Changing a minibinder against a bacterial SprT-like domain-containing protein

The target was a bacterial SprT-like domain-containing protein, with this sequence: MSNLKYQQRETWLEASMTLCIMHICDKAGIDPSEFDKVKIRIACSWLGGQRTKRAIAQCVKASCANDGHIGINISPAREIPIDVVSDVMHELIHALMFIRGDECGHRGSFARIAKLCGFLAPMTSTPMSDALRPELQAIADQLGDYPHGAVDINARKKQTTRMVKVECIPCNNIARQSRTAYETHGLTCGSCDQPMFENA

The starting binder had this sequence: MSKDILKKIIDYYYTLDLELFKEIVKELEEVAKIAKNPAEFAKLLGVDLSKLTKEELEIWFDVSWYVLIDYFTDKEIEAVKKAYQ

Folding the sequences together gives this model.
């Protein structure tokens, strides 16, 4: 039974949130039920993120989400479990500030709670203290290996609309042509002698 | 002599050298204990906040916030930061 405890990065990340919330609440003297006031979703994806300043993770306010959720995104470039746990914990402190309506950025209440958790300055990156490192390592060890999941590589693919895929309905034959050619001429399937159509 | 504390803080910001951070915190705490506000804190450390670039001012507060939040209110710290932005 040496398989991954979690097969998907998203489920690993969801479990990590539970453990990180417990850590934050223990260190800062916070009732964990505060985190239940707003649904928090976590994902690992390339969101066209900023290259250097916030490329590692981000937290989106509930007021910005149409459904009232808070979103946390972890960069697919982060692969070491303790570093992922550290990122998740950092973003959960932002999530708490959003839940409380505190627009403090990395200052004020964010900085105070991060320090209580064992993070160091600068608060934009929150390096781990010597005391925090083994605590986060214990969380990472409880979660097990961070999956080499199917990172959504297609999120980085350039989408093209220049070529139209057309199909023959009777025989499922496939062809590709320019948008202009489809709109002007179209194609006929050689086998079925029927027009080919863009798949809807 | 604390006239090089700004250099230490800037060096720490870019290196994240933990031993350097421990030195910085020790120096900052000695002054924070006797300073009446965050502006006096900087002055006693030999740092003229009005002479800092925007980036240096951000770095100063990003690092010193670790100490300042134990001695001053968020309102006091933010007010001084805003006064020099």
């Amino acid at each position: 039974m040496s398989n991954l405890k979690y097969q998907q990065r998203e489920t690993w990340l969801e479990a990590s949130m539970t453990l990180c919330i417990m850590h934050i609440c223990d260190k800062a003297g916070i009732d964990p039920s505060e985190f239940d006031k707003v649904k928090i979703r976590i994902a690992c994806s390339w969101l066209g993120g900023q290259r250097t300043k916030r490329a590692i993770a981000q937290c989106v306010k509930a007021s910005c989400a149409n459904d009232g959720h808070i979103g946390i995104n972890i960069s697919p470039a982060r692969e070491i479990p303790i570093d992922v746990v550290s990122d998740v914990m950092h973003e959960l402190i932002h999530a708490l500030m959003f839940i409380r309506g505190d627009e403090c950025g990395h200052r004020g209440s964010f900085a105070r709670i991060a320090k209580l958790c064992g993070f160091l300055a600068p608060m934009t990156s929150t390096p781990m203290s010597d005391a925090l490192r083994p605590e986060l390592q214990a969380i990472a060890d409880q979660l097990g290996d961070y999956p080499h999941g199917a990172v959504d590589i297609n999120a980085r693919k350039k989408q093209t609309t220049r070529m139209v895929k057309v199909e023959c309905i009777p025989c499922n034959n496939i062809a590709r042509q320019s948008r202009t050619a489809y709109e002007t001429h179209g194609l006929t399937c050689g086998s079925c002698d029927q027009p080919m159509f863009e798949n809807a | 002599m604390s006239k090089d504390i700004l250099k230490k803080i800037i060096d720490y910001y870019y290196t994240l050298d933990l031993e350097l951070f421990k030195e910085i915190v020790k120096e900052l705490e000695e002054v924070a204990k006797i300073a009446k506000n965050p502006a006096e804190f900087a002055k006693l450390l030999g740092v003229d906040l009005s002479k800092l670039t925007k980036e240096e001012l951000e770095i100063w507060f990003d690092v010193s916030w670790y100490v300042l939040i134990d001695y001053f209110t968020d309102k006091e710290i933010e007010a001084v930061k805003k006064a020099y932005q």

All structures and binding outcomes described here came from computation, not from measurement.

The first mutant carried I69M in binder helix 4, and its predicted affinity was far lower. I69 had rested against target A111, R112 and K115, whereas the mutant could not be placed reliably on the target. Flexible methionine may have fitted less well than branched isoleucine in this sequence.

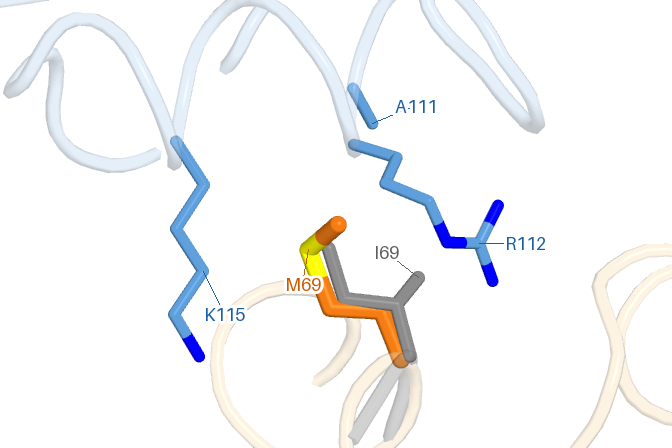
I69M beside target A111, R112 and K115, with the old side chain gray, the new one orange and target residues blue. These views use one predicted model apiece and draw its polar contacts as dashes; the discussion ignores those that don't recur across predictions.

Together, the binder loop changes L16F and F72V were predicted to destabilize the complex severely. L16 had lain against target P127, and F72 had grazed target R112. No dependable bound structure emerged, and the effect of enlarging one side chain could not be separated from that of shrinking the other.

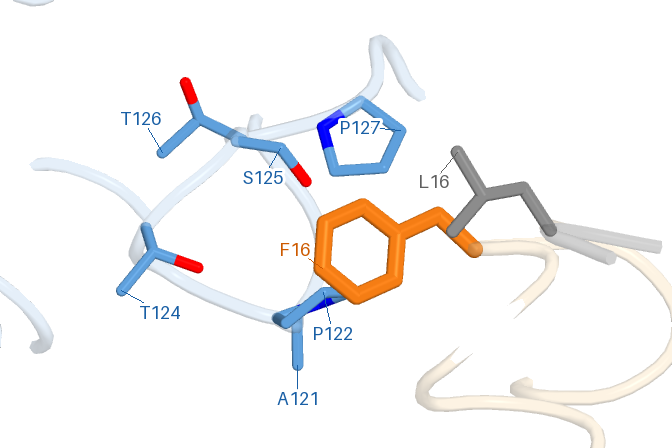
L16F near target P122, S125 and P127.

V63W, in binder helix 4, was predicted to diminish binding greatly. Valine had only brushed target A121, and with tryptophan the binding mode became uncertain. There may have been too little room for the large ring.

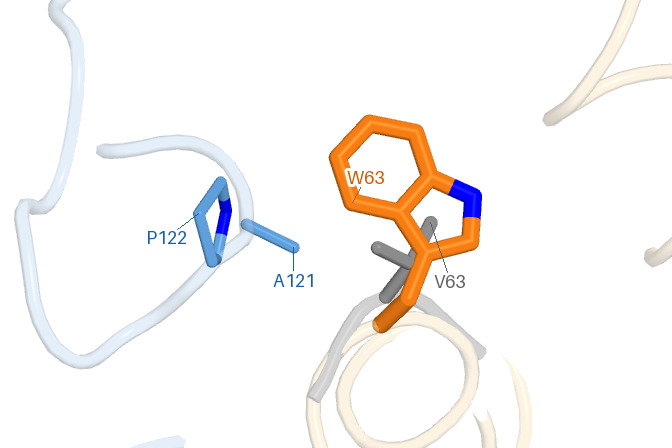
V63W beside target A121 and P122.

With Y13L in binder helix 1, predicted affinity was much lower. Y13 had packed against target P122, and the mutant had no clear position on the target. Aromatic rings stack well on proline, so leucine probably lacked the flat face suited to this spot.

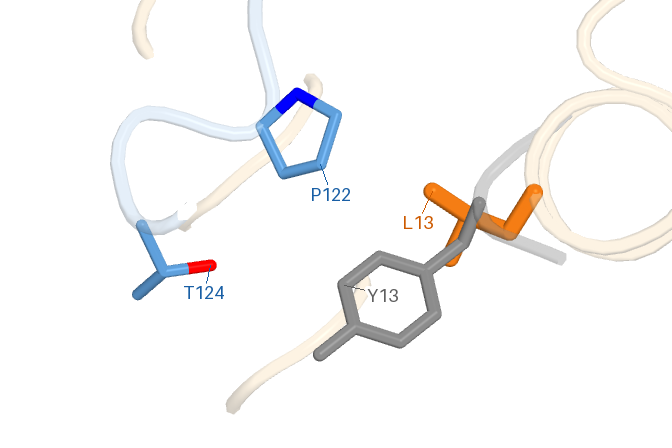
Y13L near target P122 and T124.

Pairing D62F with V63I in binder helix 4 was predicted to be very harmful. D62 had sat against target P122, with V63 just reaching target A121. Added bulk might have crowded this target loop, but no reliable complex was available to show it.

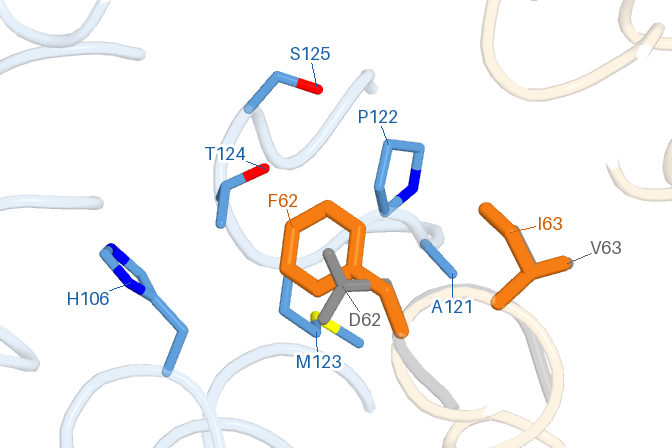
D62F and V63I near target A121, P122, M123 and T124.

The binder change V63M was predicted to diminish binding. Methionine pressed more fully against target A121, while binder D62 gained a hydrogen bond to the backbone of target M123 and binder Y66 packed against that residue too. However, binder D74 lost its contact with target G108. As with tryptophan, a larger side chain may have disturbed the fit, despite the new contacts.

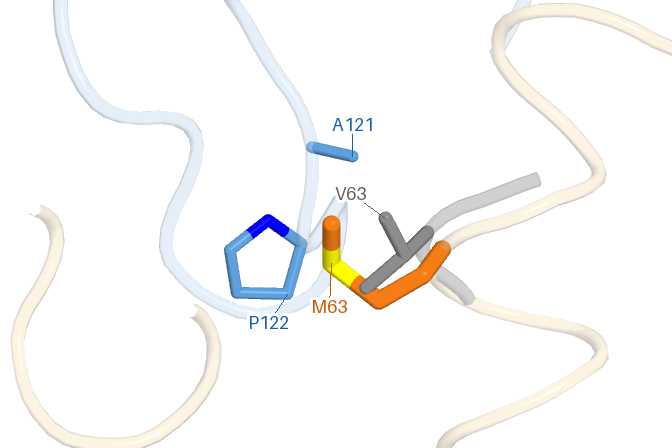
V63M beside target A121 and P122.

Y66M, also in binder helix 4, was predicted to destabilize the complex strongly. Y66 had packed against target K115 and L120, with a backbone hydrogen bond to the former. The mutant's placement was uncertain, suggesting that a slender chain could not replace the broad ring.

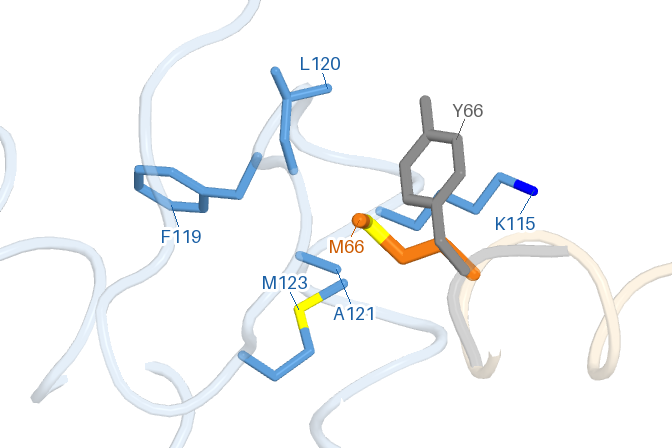
Y66M among target K115, F119, L120 and M123.

W60Y, in the same binder helix, was predicted to boost binding and entered the parent sequence. Neither ring contacted the target consistently, although binder Y66 now packed against target M123. That contact had also appeared with V63M, so it could not explain the gain alone. The smaller ring perhaps helped the helix settle.

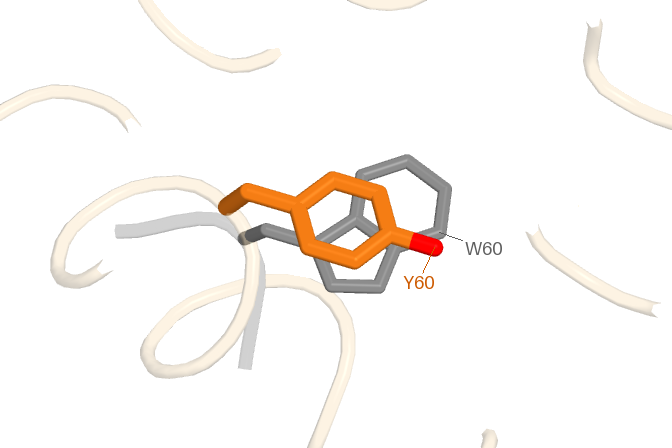
W60Y, with no target residue close enough to be drawn.

On the new parent sequence, A39V in helix 3 plus F72E in a loop gave far lower predicted affinity. A39 had made no lasting target contact, F72 had only skimmed target R112, and the mutant yielded no trustworthy complex. Either change might have upset the binder's own packing.

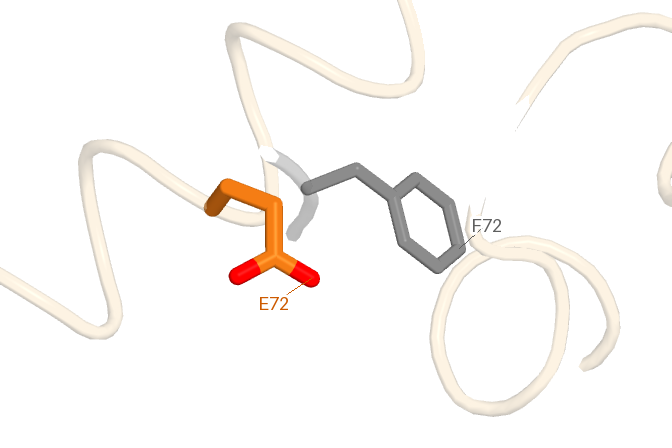
F72E, with no target residue within drawing range.

D62S in binder helix 4 and D74L in helix 5 were jointly predicted to diminish binding sharply. In the parent sequence, D62 touched target P122 and hydrogen-bonded to target T124 and the M123 backbone. Binder D74 met target G108 and formed a salt bridge with target R112, which leucine could not supply. The mutant could not be positioned reliably, and the cost of each change remained unknown.

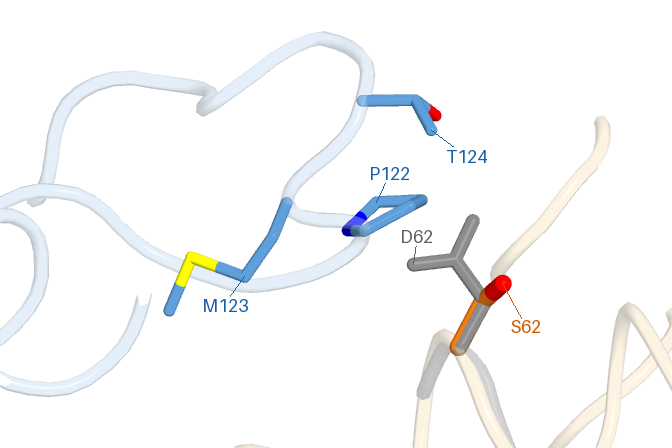
D62S near target P122, M123 and T124.

I69M was tried again, now in a binder carrying W60Y, and was predicted to be very harmful. Methionine kept isoleucine's contacts with target A111 and R112, but the binder shifted. Its Y12 and L16 lost their packing against target P122, and its F21 came away from target A121. A locally conservative change thus appeared to disturb the interface elsewhere.

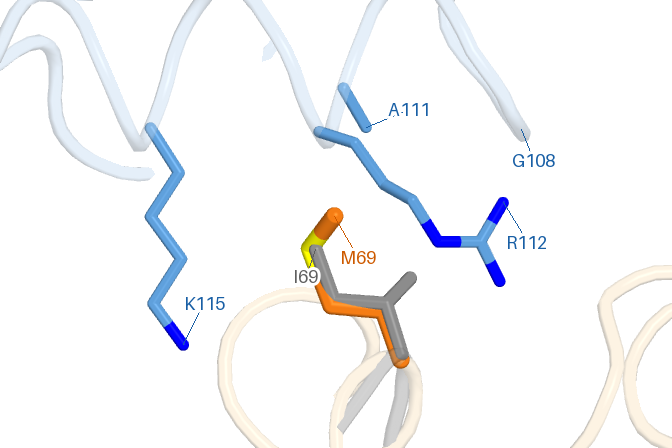
I69M near target G108, A111, R112 and K115.

Predicted affinity was far lower for the single binder change F72Q. Its glancing contact with target R112 hardly explained why losing phenylalanine left no well-defined complex. The loop may have needed a hydrophobic residue to hold its shape.

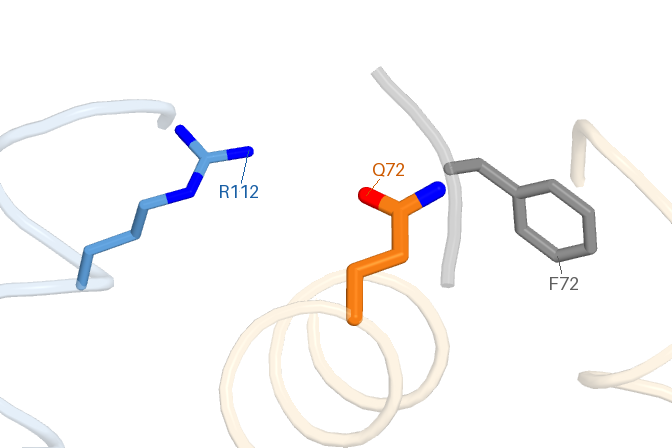
F72Q beside target R112.

The next mutant combined L16K in a binder loop with I34R in helix 2, and the pair was predicted to stabilize the complex. Lysine packed against target P122 and P127 as leucine had, presumably through the hydrocarbon part of its side chain. Position 34 had no persistent target contact before or after. The contacts did not reveal which change helped, and both joined the parent sequence.

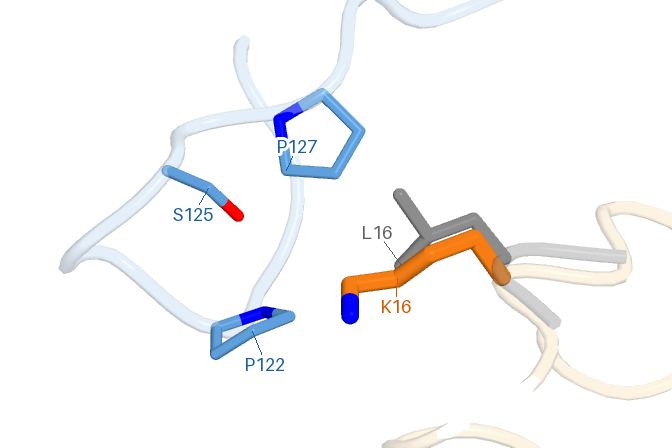
L16K near target P122, S125 and P127.

F21K in binder helix 2, made together with D74Q, was predicted to destabilize the complex greatly. F21 had covered target L120 and A121, and D74 had paired with target R112. No convincing binding mode remained, plausibly because a charge was placed on a nonpolar patch while a salt bridge was removed.

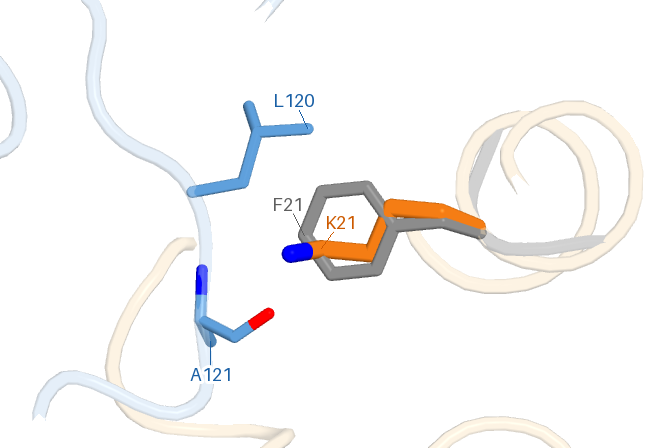
F21K beside target L120 and A121.

On its own, the binder change D74Q gave lower predicted affinity. Glutamine hydrogen-bonded to the backbone of target G108, but gave up the packing there and the salt bridge with target R112. The charge seemed worth more than the new bond. This loss was milder than the double mutant's, implying that F21K had added harm.

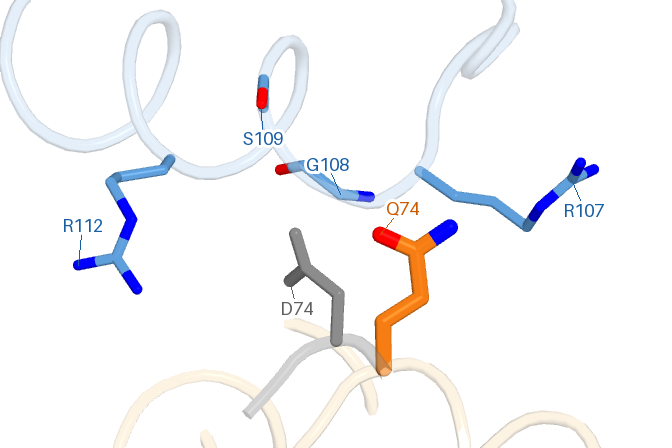
D74Q near target R107, G108, S109 and R112.

I69M was then made in the parent sequence carrying W60Y, L16K and I34R, where it was predicted to boost binding and was kept. Like isoleucine, methionine lay against target A111, R112 and K115, with a backbone hydrogen bond to R112, so the contacts did not explain the gain. Only L16K and I34R had been added since the previous attempt, suggesting that one or both let the binder accommodate methionine.

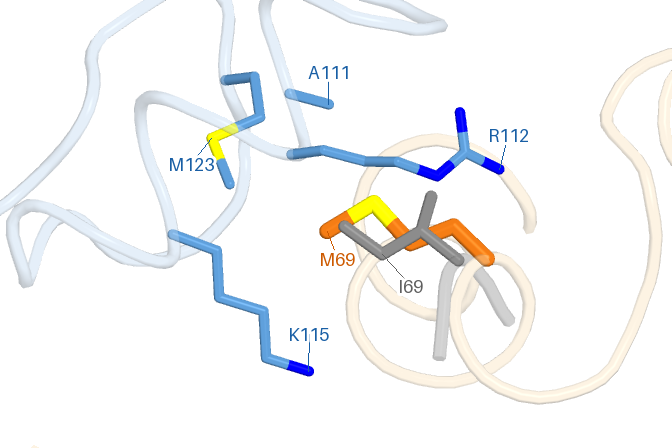
I69M among target A111, R112, K115 and M123.

F72L in the binder was predicted to be harmless but brought no clear benefit, and the parent sequence kept F72. Both side chains only grazed target R112. Compared with glutamine, leucine supported the idea that a sizeable hydrophobic residue mattered here, although the two were tested in different parent sequences.

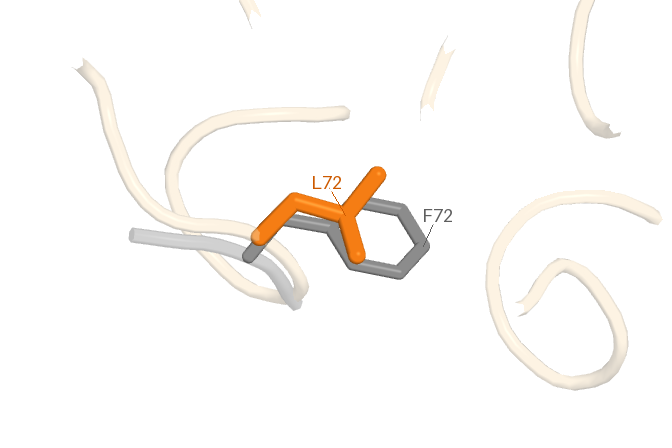
F72L, with no target residue near enough to be drawn.

Combining L18K in binder helix 2 with D70W in helix 4 was predicted to diminish binding greatly. L18 had lightly touched target L120, M128 and D130, while D70 had formed a salt bridge with target K115. The mutant had no reliable placement. Losing that charge pair was a plausible cause, but neither change was tested alone.

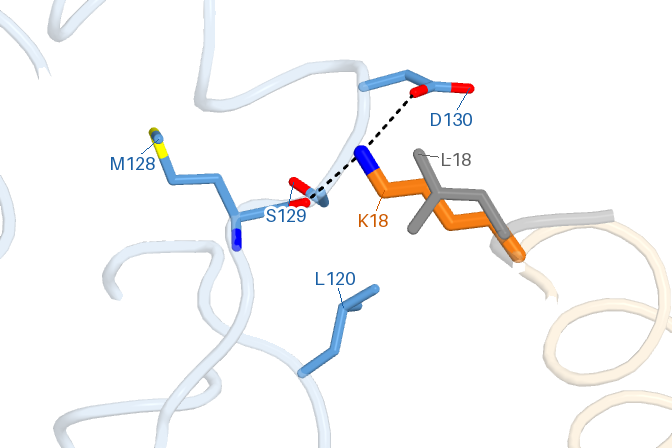
L18K near target L120, M128, S129 and D130.

The best design carried L16K, I34R, W60Y and I69M, and its predicted affinity was far higher than that of the starting binder. Its sequence was: MSKDILKKIIDYYYTKDLELFKEIVKELEEVAKRAKNPAEFAKLLGVDLSKLTKEELEIYFDVSWYVLMDYFTDKEIEAVKKAYQ

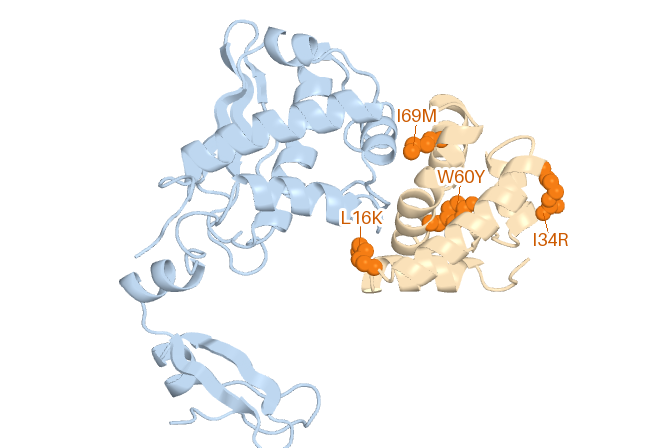
The whole final complex, with the target pale blue, the binder pale orange and side chains that differ from the start as orange spheres.

For this target, the predictions favored aromatic side chains around its loop from L120 to M123. In the confidently modelled final complex, binder Y12 hydrogen-bonded to the target A121 backbone, binder Y13 met target P122, and binder F21 and Y66 covered target L120 and A121. Binder K16 lay against target P122 and P127. Binder position 69 suited a hydrophobic side chain against target A111, R112 and K115, with methionine favored only after L16K and I34R were present.

Around this core, the predictions favored complementary charges: binder D62 and E78 for target R107, binder D70 for target K115, binder D74 for target R112, and binder K22 for target D130. Of these, only D74 was changed alone. Where the binder made little or no target contact, they favored tyrosine at 60 and phenylalanine or leucine at 72. They disfavored removing the binder's rings at 13 or 66, enlarging V63, putting a charge at 21, making 72 polar or neutralizing D74.